# Recognizing a loop-rimmed nonpolar patch on PipX

A binder that covers nonpolar side chains must also accommodate the polar groups around them, which pay a price for losing water. This site on the bacterial protein PipX posed that problem to a helical minibinder of 77 residues.

Target sequence: MASENYLNHPTFGLLYQICSFGDSKELFATLYAQRLFFLVAFDARGTRFEPIGRNEARMLVDNRLRQLRRDASLQEYNQLQQVFKQTFL

Starting binder: SNFAYIIANIDGMSMVQLVAVILNILSFDRKKLTKKEIEKLRSIAYRLVMVDEGTKEWKKLVKQLKKIVEELKERSQ

Predicted structure:
């Protein structure tokens, strides 16, 4: 639950949260250019950052939106849809 | 070690691949680096995100990274 909106990366500075996938992984974006994203894993060893590009990030959010629709999680779906529009459109 | 692979393929790597190379070096090979080299790698990573592939600045950044990786390969033998 901590750092739900922002993380500090030692190289890229402040990252902001795009969405959670419900498996201890979350997607974060860099604040500038939005060309670099991170899949961030939280476990007992700490926080790990996997860099991914914009096209892969878009695909992951699309997949999450489809999952939320299938699960009838409509409030979370609507919230993520707004984030998708602001980030990728 | 993967340094030889990186050197052979670096000119064809995308921005994301180059950033991953740098972050892996900073995570797993930090002890082999001077403070100046650590600062340079962070600068290269940041600037790679900001410039378009194939520009003069991009090519300069890739060349600088390649030189550091070549030096790491030498230190790892």
């Amino acid at each position: 639950m901590a750092s739900e909106n922002y993380l500090n990366h030692p190289t890229f500075g402040l990252l902001y949260q795009i969405c959670s996938f419900g498996d201890s992984k979350e997607l974060f974006a860099t604040l500038y250019a939005q060309r670099l994203f991170f899949l961030v894993a939280f476990d007992a060893r700490g926080t790990r950052f996997e860099p991914i590009g914009r096209n892969e990030a878009r695909m992951l959010v699309d997949n999450r939106l489809r999952q939320l629709r299938r699960d009838a999680s409509l409030q979370e779906y609507n919230q993520l849809q707004q984030v998708f529009k602001q980030t990728f459109l | 070690s993967n340094f030889a692979y990186i050197i052979a393929n670096i000119d064809g790597m995308s921005m994301v691949q180059l950033v991953a190379v740098i972050l892996n070096i900073l995570s797993f090979d930090r002890k082999k680096l001077t403070k100046k080299e650590i600062e340079k790698l962070r600068s290269i990573a940041y600037r790679l995100v900001m410039v378009d592939e194939g520009t003069k600045e991009w090519k300069k950044l890739v060349k600088q990274l390649k030189k550091i990786v070549e030096e790491l390969k030498e230190r790892s033998q």

The target's strands supplied F38, P51 and I52, while its loops mixed nonpolar F12 and L36 with H9, T11, Y32 and the charged R35. The starting binder met this surface with M15, V16, V19 and L23 of helix 2, R42, A45, Y46, V49 and M50 of helix 3, and V51 and D52 of the following loop.

All structures and binding outcomes here are predictions, with no measurements behind them. Each mutant was made from the running best and compared with it.

## Y46→I

The binder's Y46, in helix 3, rested against target Y32. With isoleucine there, the mutant was predicted to bind more tightly and became the running best. I46 kept target Y32 and added T11 and F12, although binder A45 largely lost its contact with F12. A compact, branched side chain probably fitted between these loop residues better than the long phenol.

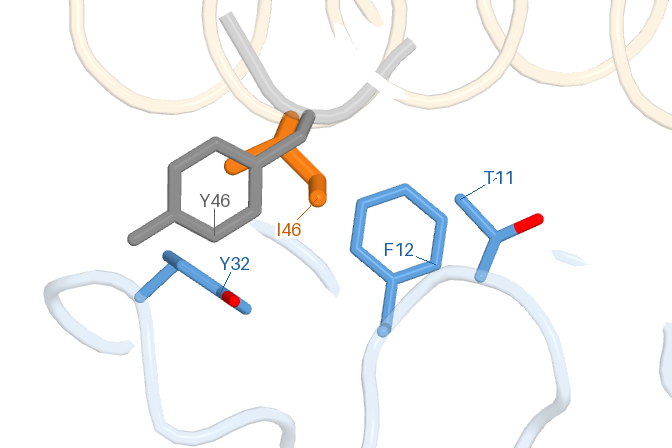
Y46→I beside target T11, F12 and Y32, with the old side chain gray, the new one orange and target residues blue. Each close-up shows one of several predicted models, with close polar atoms joined by dashes; the text follows the consensus of the predictions, so the two can differ.

## V19→W

Tryptophan replaced the binder's V19, a helix 2 residue touching target F12. Predicted binding was far weaker, and valine stayed. No reliable complex emerged, which suggested that the indole was too large for the space beside F12.

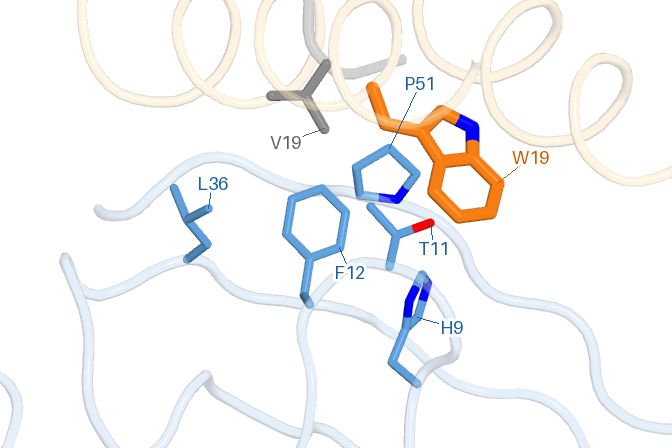
V19→W with target H9, T11, F12, L36 and P51.

## K31→H

The binder's K31, in helix 2, had no lasting contact with PipX. The histidine mutant was predicted to bind about as tightly and was not kept. Histidine found no steady partner either, as might be expected away from the interface.

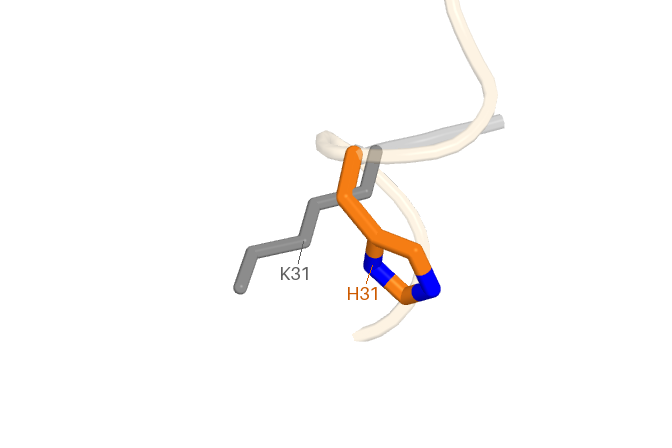
K31→H, with no target residue near enough to draw.

## V49→A

The binder's V49, in helix 3, touched target F12, Y32 and L36 and shared a backbone hydrogen bond with R35. Shortening it to alanine left predicted binding essentially unchanged, and valine was retained. A49 held only the L36 contact, so the contacts did not explain why the mutation cost so little.

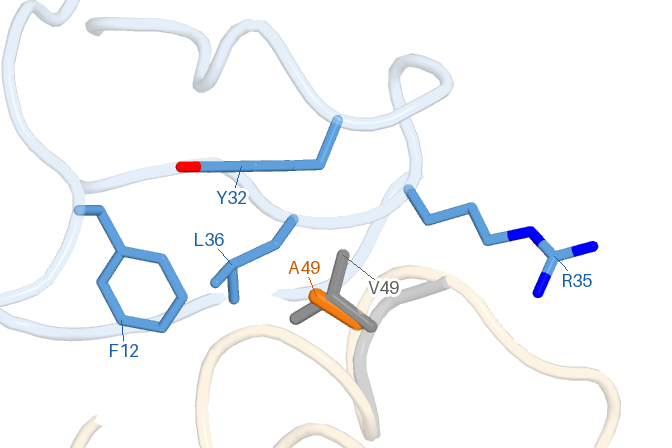
V49→A among target F12, Y32, R35 and L36.

## M50→E

At the end of helix 3, the binder's M50 lay against target Y32. The glutamate mutant was predicted to bind more tightly, so the running best now carried Y46→I + M50→E. E50 preserved the Y32 contact and gained a backbone hydrogen bond with target R35. That bond may have helped, as may a negative charge near the arginine, although E50 showed no salt bridge.

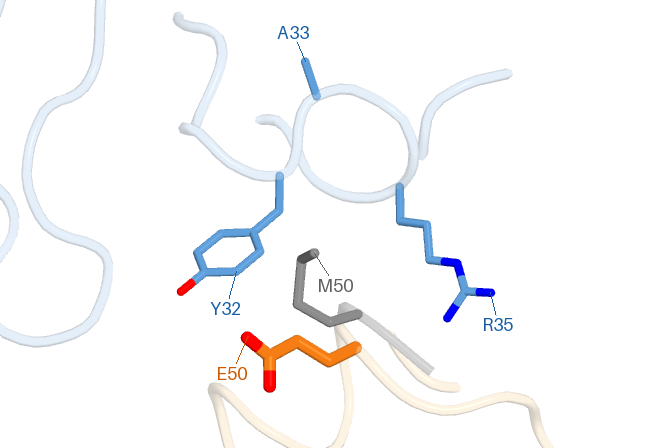
M50→E near target Y32, A33 and R35.

## R42→Y

The binder's R42, in helix 3, leaned on target T11. Tyrosine made predicted binding much weaker and was discarded. Y42 still touched T11, so the contacts left the loss unexplained. Arginine's charge or flexibility may have mattered.

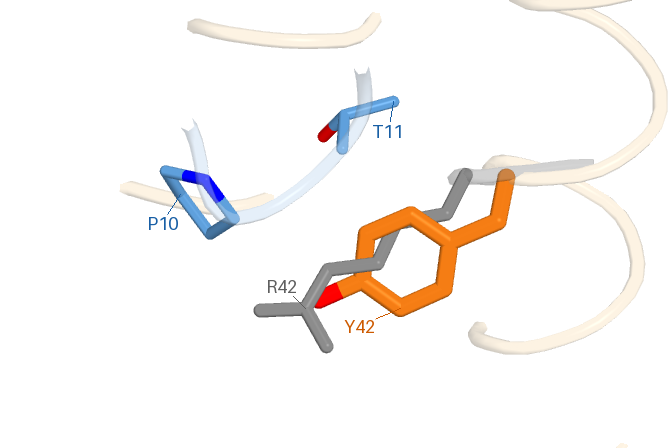
R42→Y beside target P10 and T11.

## V51→Q

The binder's loop residue V51 formed a backbone hydrogen bond with target R35. With glutamine, predicted binding was about the same, and the running best stood. The bond persisted, plausibly because a main-chain interaction depends little on the side chain.

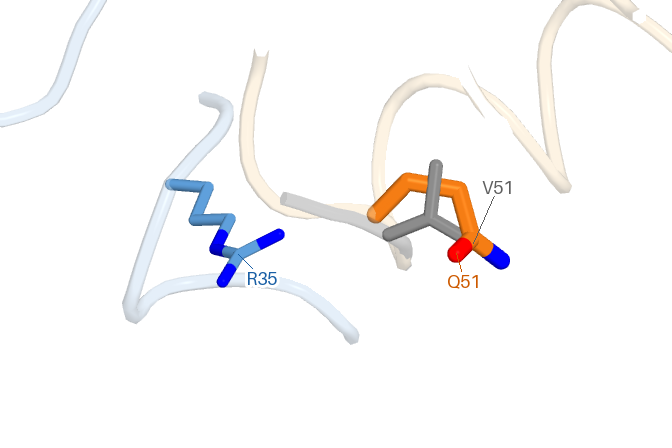
V51→Q next to target R35.

## A45→S

In the running best, A45 of helix 3 only grazed target T11 and F12. The serine mutant was predicted to bind far more weakly and was set aside. S45 made the same faint contacts, which gave no explanation. One possibility was that its hydroxyl lost water at the interface without gaining a hydrogen-bond partner.

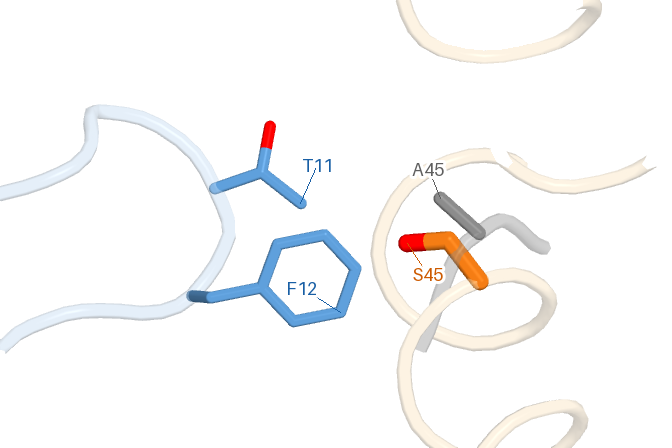
A45→S facing target T11 and F12.

## R42→D

Aspartate reversed the charge of the binder's R42, the neighbor of target T11. This mutant was predicted to bind more weakly, so arginine remained. D42 kept the T11 contact and even added a hydrogen bond to it. The bond apparently could not make up for arginine's reach or positive charge.

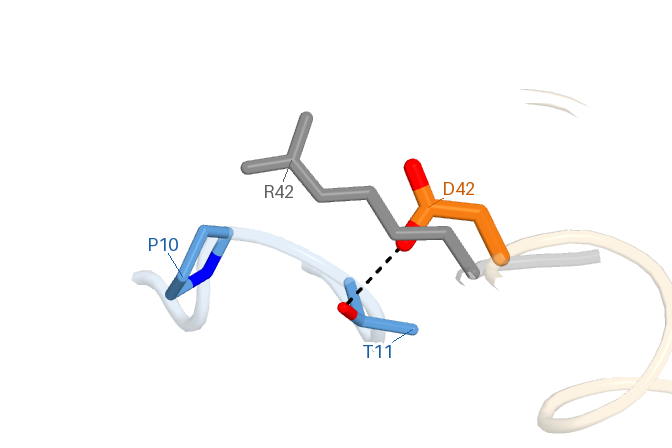
R42→D with target P10 and T11.

## V49→D

Aspartate took the place of the binder's V49, which met target F12, Y32 and L36 and had a backbone hydrogen bond with R35. Predicted binding weakened greatly, and the mutation was dropped. The binder shifted, leaving D49 just brushing target A33. Binder I46 and E50 both lost target Y32, and E50 lost its bond with R35. The cost of burying a carboxylate among nonpolar groups probably displaced the helix.

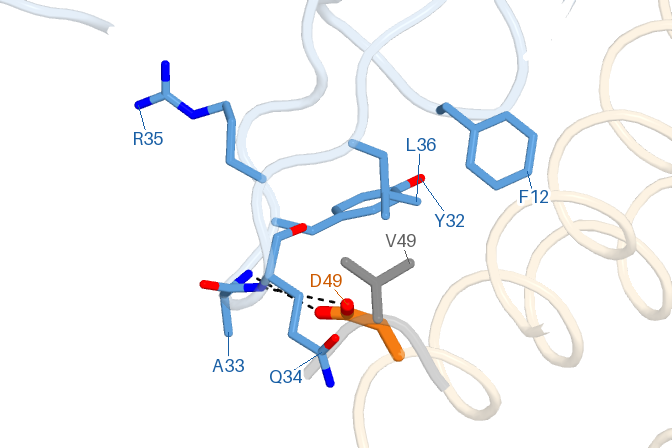
V49→D with target F12, Y32, A33, Q34, R35 and L36.

## V19→K

The binder's V19, which by now touched target P51 as well as F12, was changed to lysine. The mutant was predicted to bind much more weakly and was not adopted. Its placement on PipX was uncertain. Like tryptophan, lysine was probably too large, and it also brought a charge to a nonpolar surface.

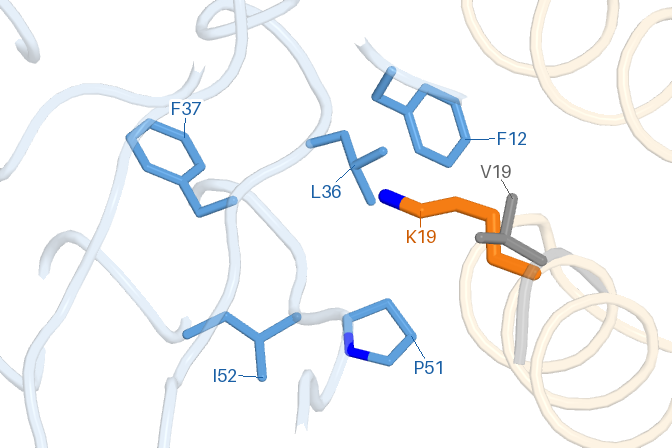
V19→K laid onto the earlier design's pose, with target F12, L36, F37, P51 and I52.

## L23→A

From helix 2, the binder's L23 reached the rings of target H9, F12 and F38. Trimming it to alanine gave far weaker predicted binding, so leucine stayed. The complex could not be modelled with confidence. A lone methyl group was presumably too short to span these rings.

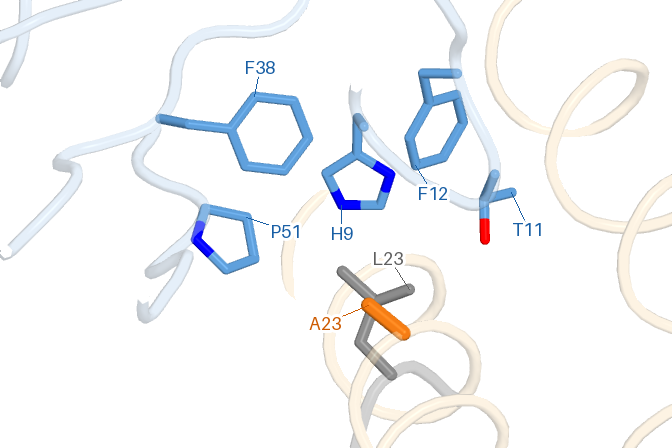
L23→A among target H9, T11, F12, F38 and P51.

## I46→M

The binder's I46 contacted target T11, F12 and Y32. With methionine, the binder was predicted to hold more weakly, and isoleucine was kept. M46 touched only F12, suggesting that a flexible, unbranched chain filled this space less well than a branched one.

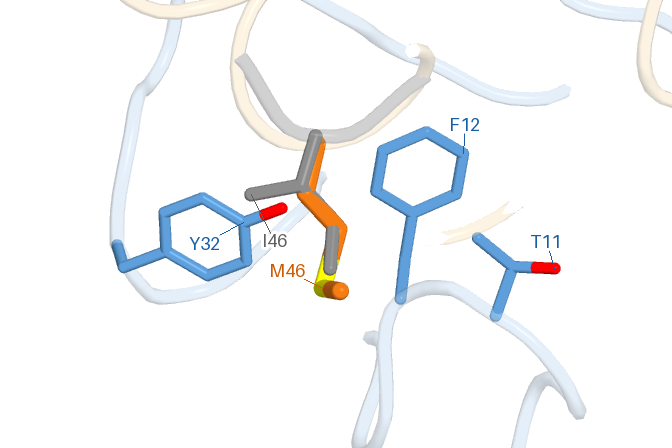
I46→M beside target T11, F12 and Y32.

## A45→L

Leucine replaced the binder's A45, which was in light contact with target T11 and F12. Much weaker binding was predicted, and alanine remained. The mutant had no dependable bound arrangement. Together with the serine result, this pointed to a gap with little room for more than a methyl group.

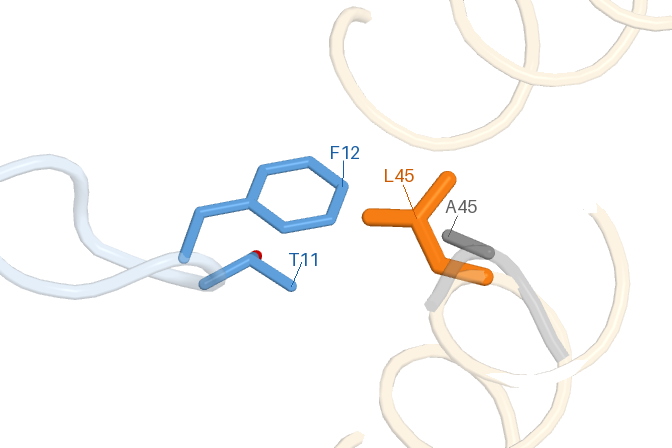
A45→L facing target T11 and F12.

## R42→F

The binder's R42, lying against target T11, became phenylalanine. The mutant was predicted to bind far more weakly and was rejected. Its position on the target was too uncertain to assign contacts. Both aromatic residues had fared worse than aspartate, so a rigid ring seemed to carry a penalty beyond the loss of positive charge.

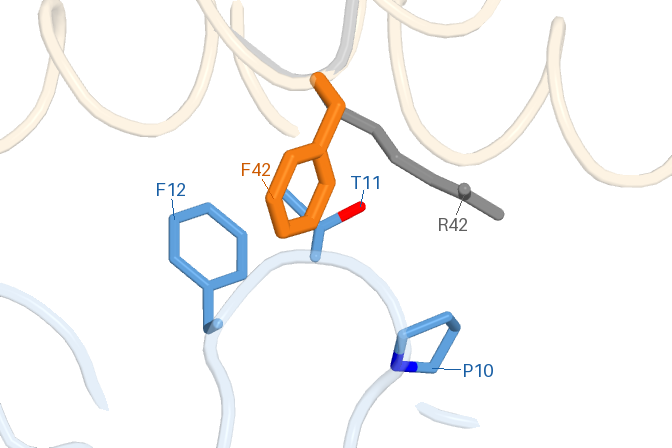
R42→F laid onto the earlier design's pose, with target P10, T11 and F12.

## I46→V

Valine removed one carbon from the binder's I46, the partner of target T11, F12 and Y32. Predicted binding scarcely changed, and the running best kept isoleucine. V46 lost T11 but held F12 and Y32. Meeting both rings with a β-branched side chain therefore appeared to matter more than reaching the threonine.

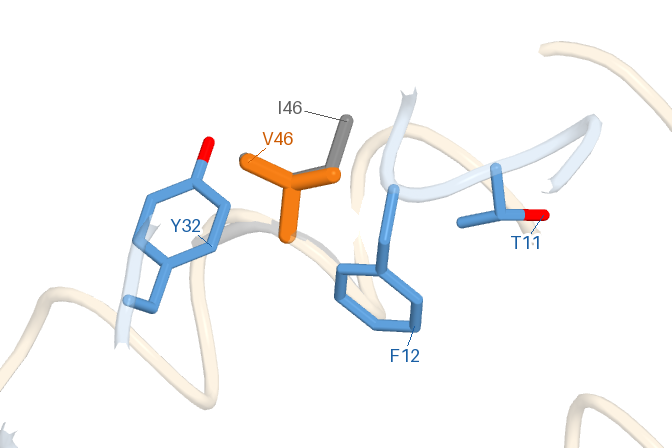
I46→V with target T11, F12 and Y32.

## V49→I

Isoleucine added one carbon to the binder's V49, amid target F12, Y32 and L36. The mutant was predicted to bind more weakly and was not carried forward. I49 kept those contacts and the backbone hydrogen bond with target R35, but binder I46 and E50 both lost Y32. The extra bulk may have nudged that ring away from them.

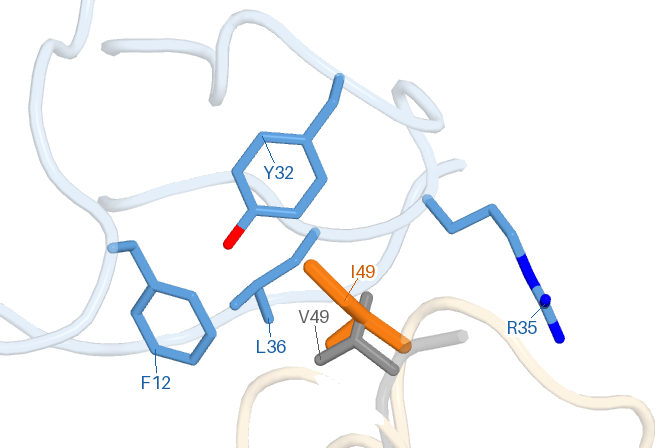
V49→I among target F12, Y32, R35 and L36.

## L23→W

The binder's L23, set against target H9, F12 and F38, was enlarged to tryptophan. Predicted binding fell steeply, and leucine was retained. W23 kept target H9 but traded F12 and F38 for the target's P10 and F49, while binder I46 lost target Y32. The indole probably could not fit leucine's space and settled beside it.

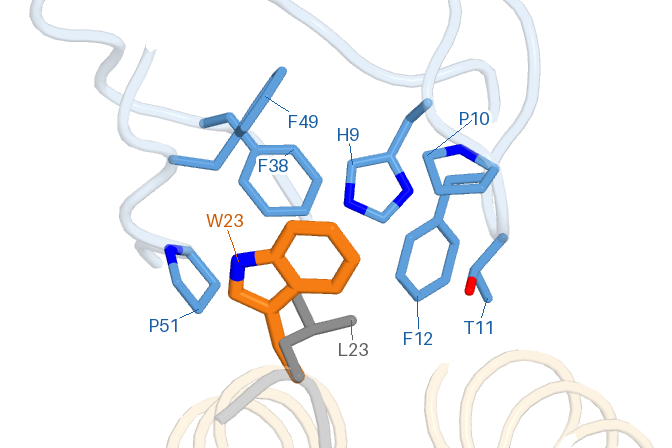
L23→W with target H9, P10, T11, F12, F38, F49 and P51.

## V49→Y

Tyrosine replaced the binder's V49 at its junction with target F12, Y32, R35 and L36. This mutant was predicted to bind far more weakly, leaving the running best in place. No trustworthy complex was obtained. The ring probably worsened the crowding already suggested by isoleucine.

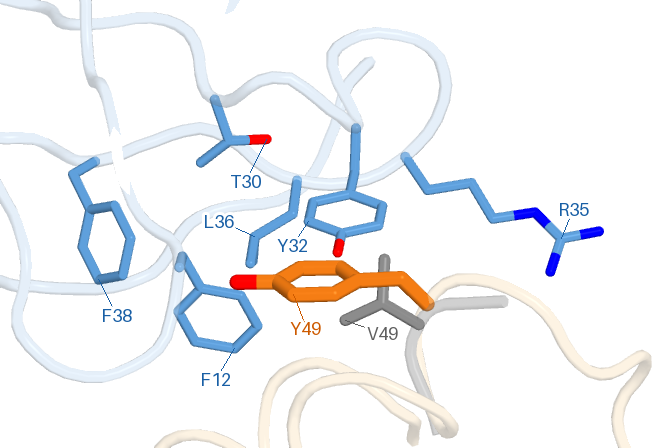
V49→Y laid onto the earlier design's pose, with target F12, T30, Y32, R35, L36 and F38.

## Y46→I + M50→E and what PipX asks of a binder

The best design overall carried Y46→I + M50→E. It was predicted to bind far more tightly than the starting binder, with a confidently modelled interface.

Final binder: SNFAYIIANIDGMSMVQLVAVILNILSFDRKKLTKKEIEKLRSIAIRLVEVDEGTKEWKKLVKQLKKIVEELKERSQ

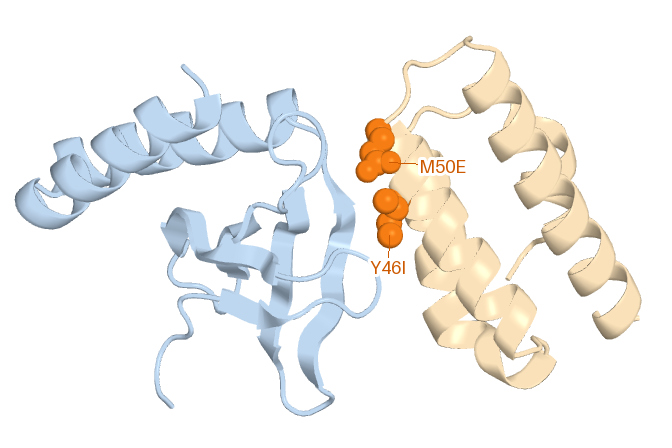
The final complex, with PipX pale blue, the binder pale orange and the side chains from Y46→I + M50→E as orange spheres.

The predictions favored closely sized aliphatic side chains around target F12, which binder positions 19, 23, 46 and 49 all touched. Valine suited position 19 far better than tryptophan or lysine, and leucine suited 23 far better than alanine or tryptophan. Position 46 did best with isoleucine or valine, each spanning target F12 and Y32. Position 49 accepted valine or alanine, and nearby 45 favored alanine despite making little contact.

At the rim, the predictions favored arginine at binder position 42, beside target T11, and glutamate at 50, beside target Y32 and R35. That target arginine also shared backbone hydrogen bonds with binder residues 49 to 51, formed a salt bridge with binder D52 and touched binder M15, while binder V16 covered target P51 and I52. M15, V16 and D52 were never mutated, so their preferences remained unknown. Binder positions 31 and 51 each tolerated the one mutation tried.

The changes to avoid, by these predictions, were charged residues at binder positions 19 and 49, added bulk at 19, 23, 45 or 49, truncation at 23, a hydroxyl at 45, tyrosine or methionine at 46, and an aromatic or acidic residue at 42.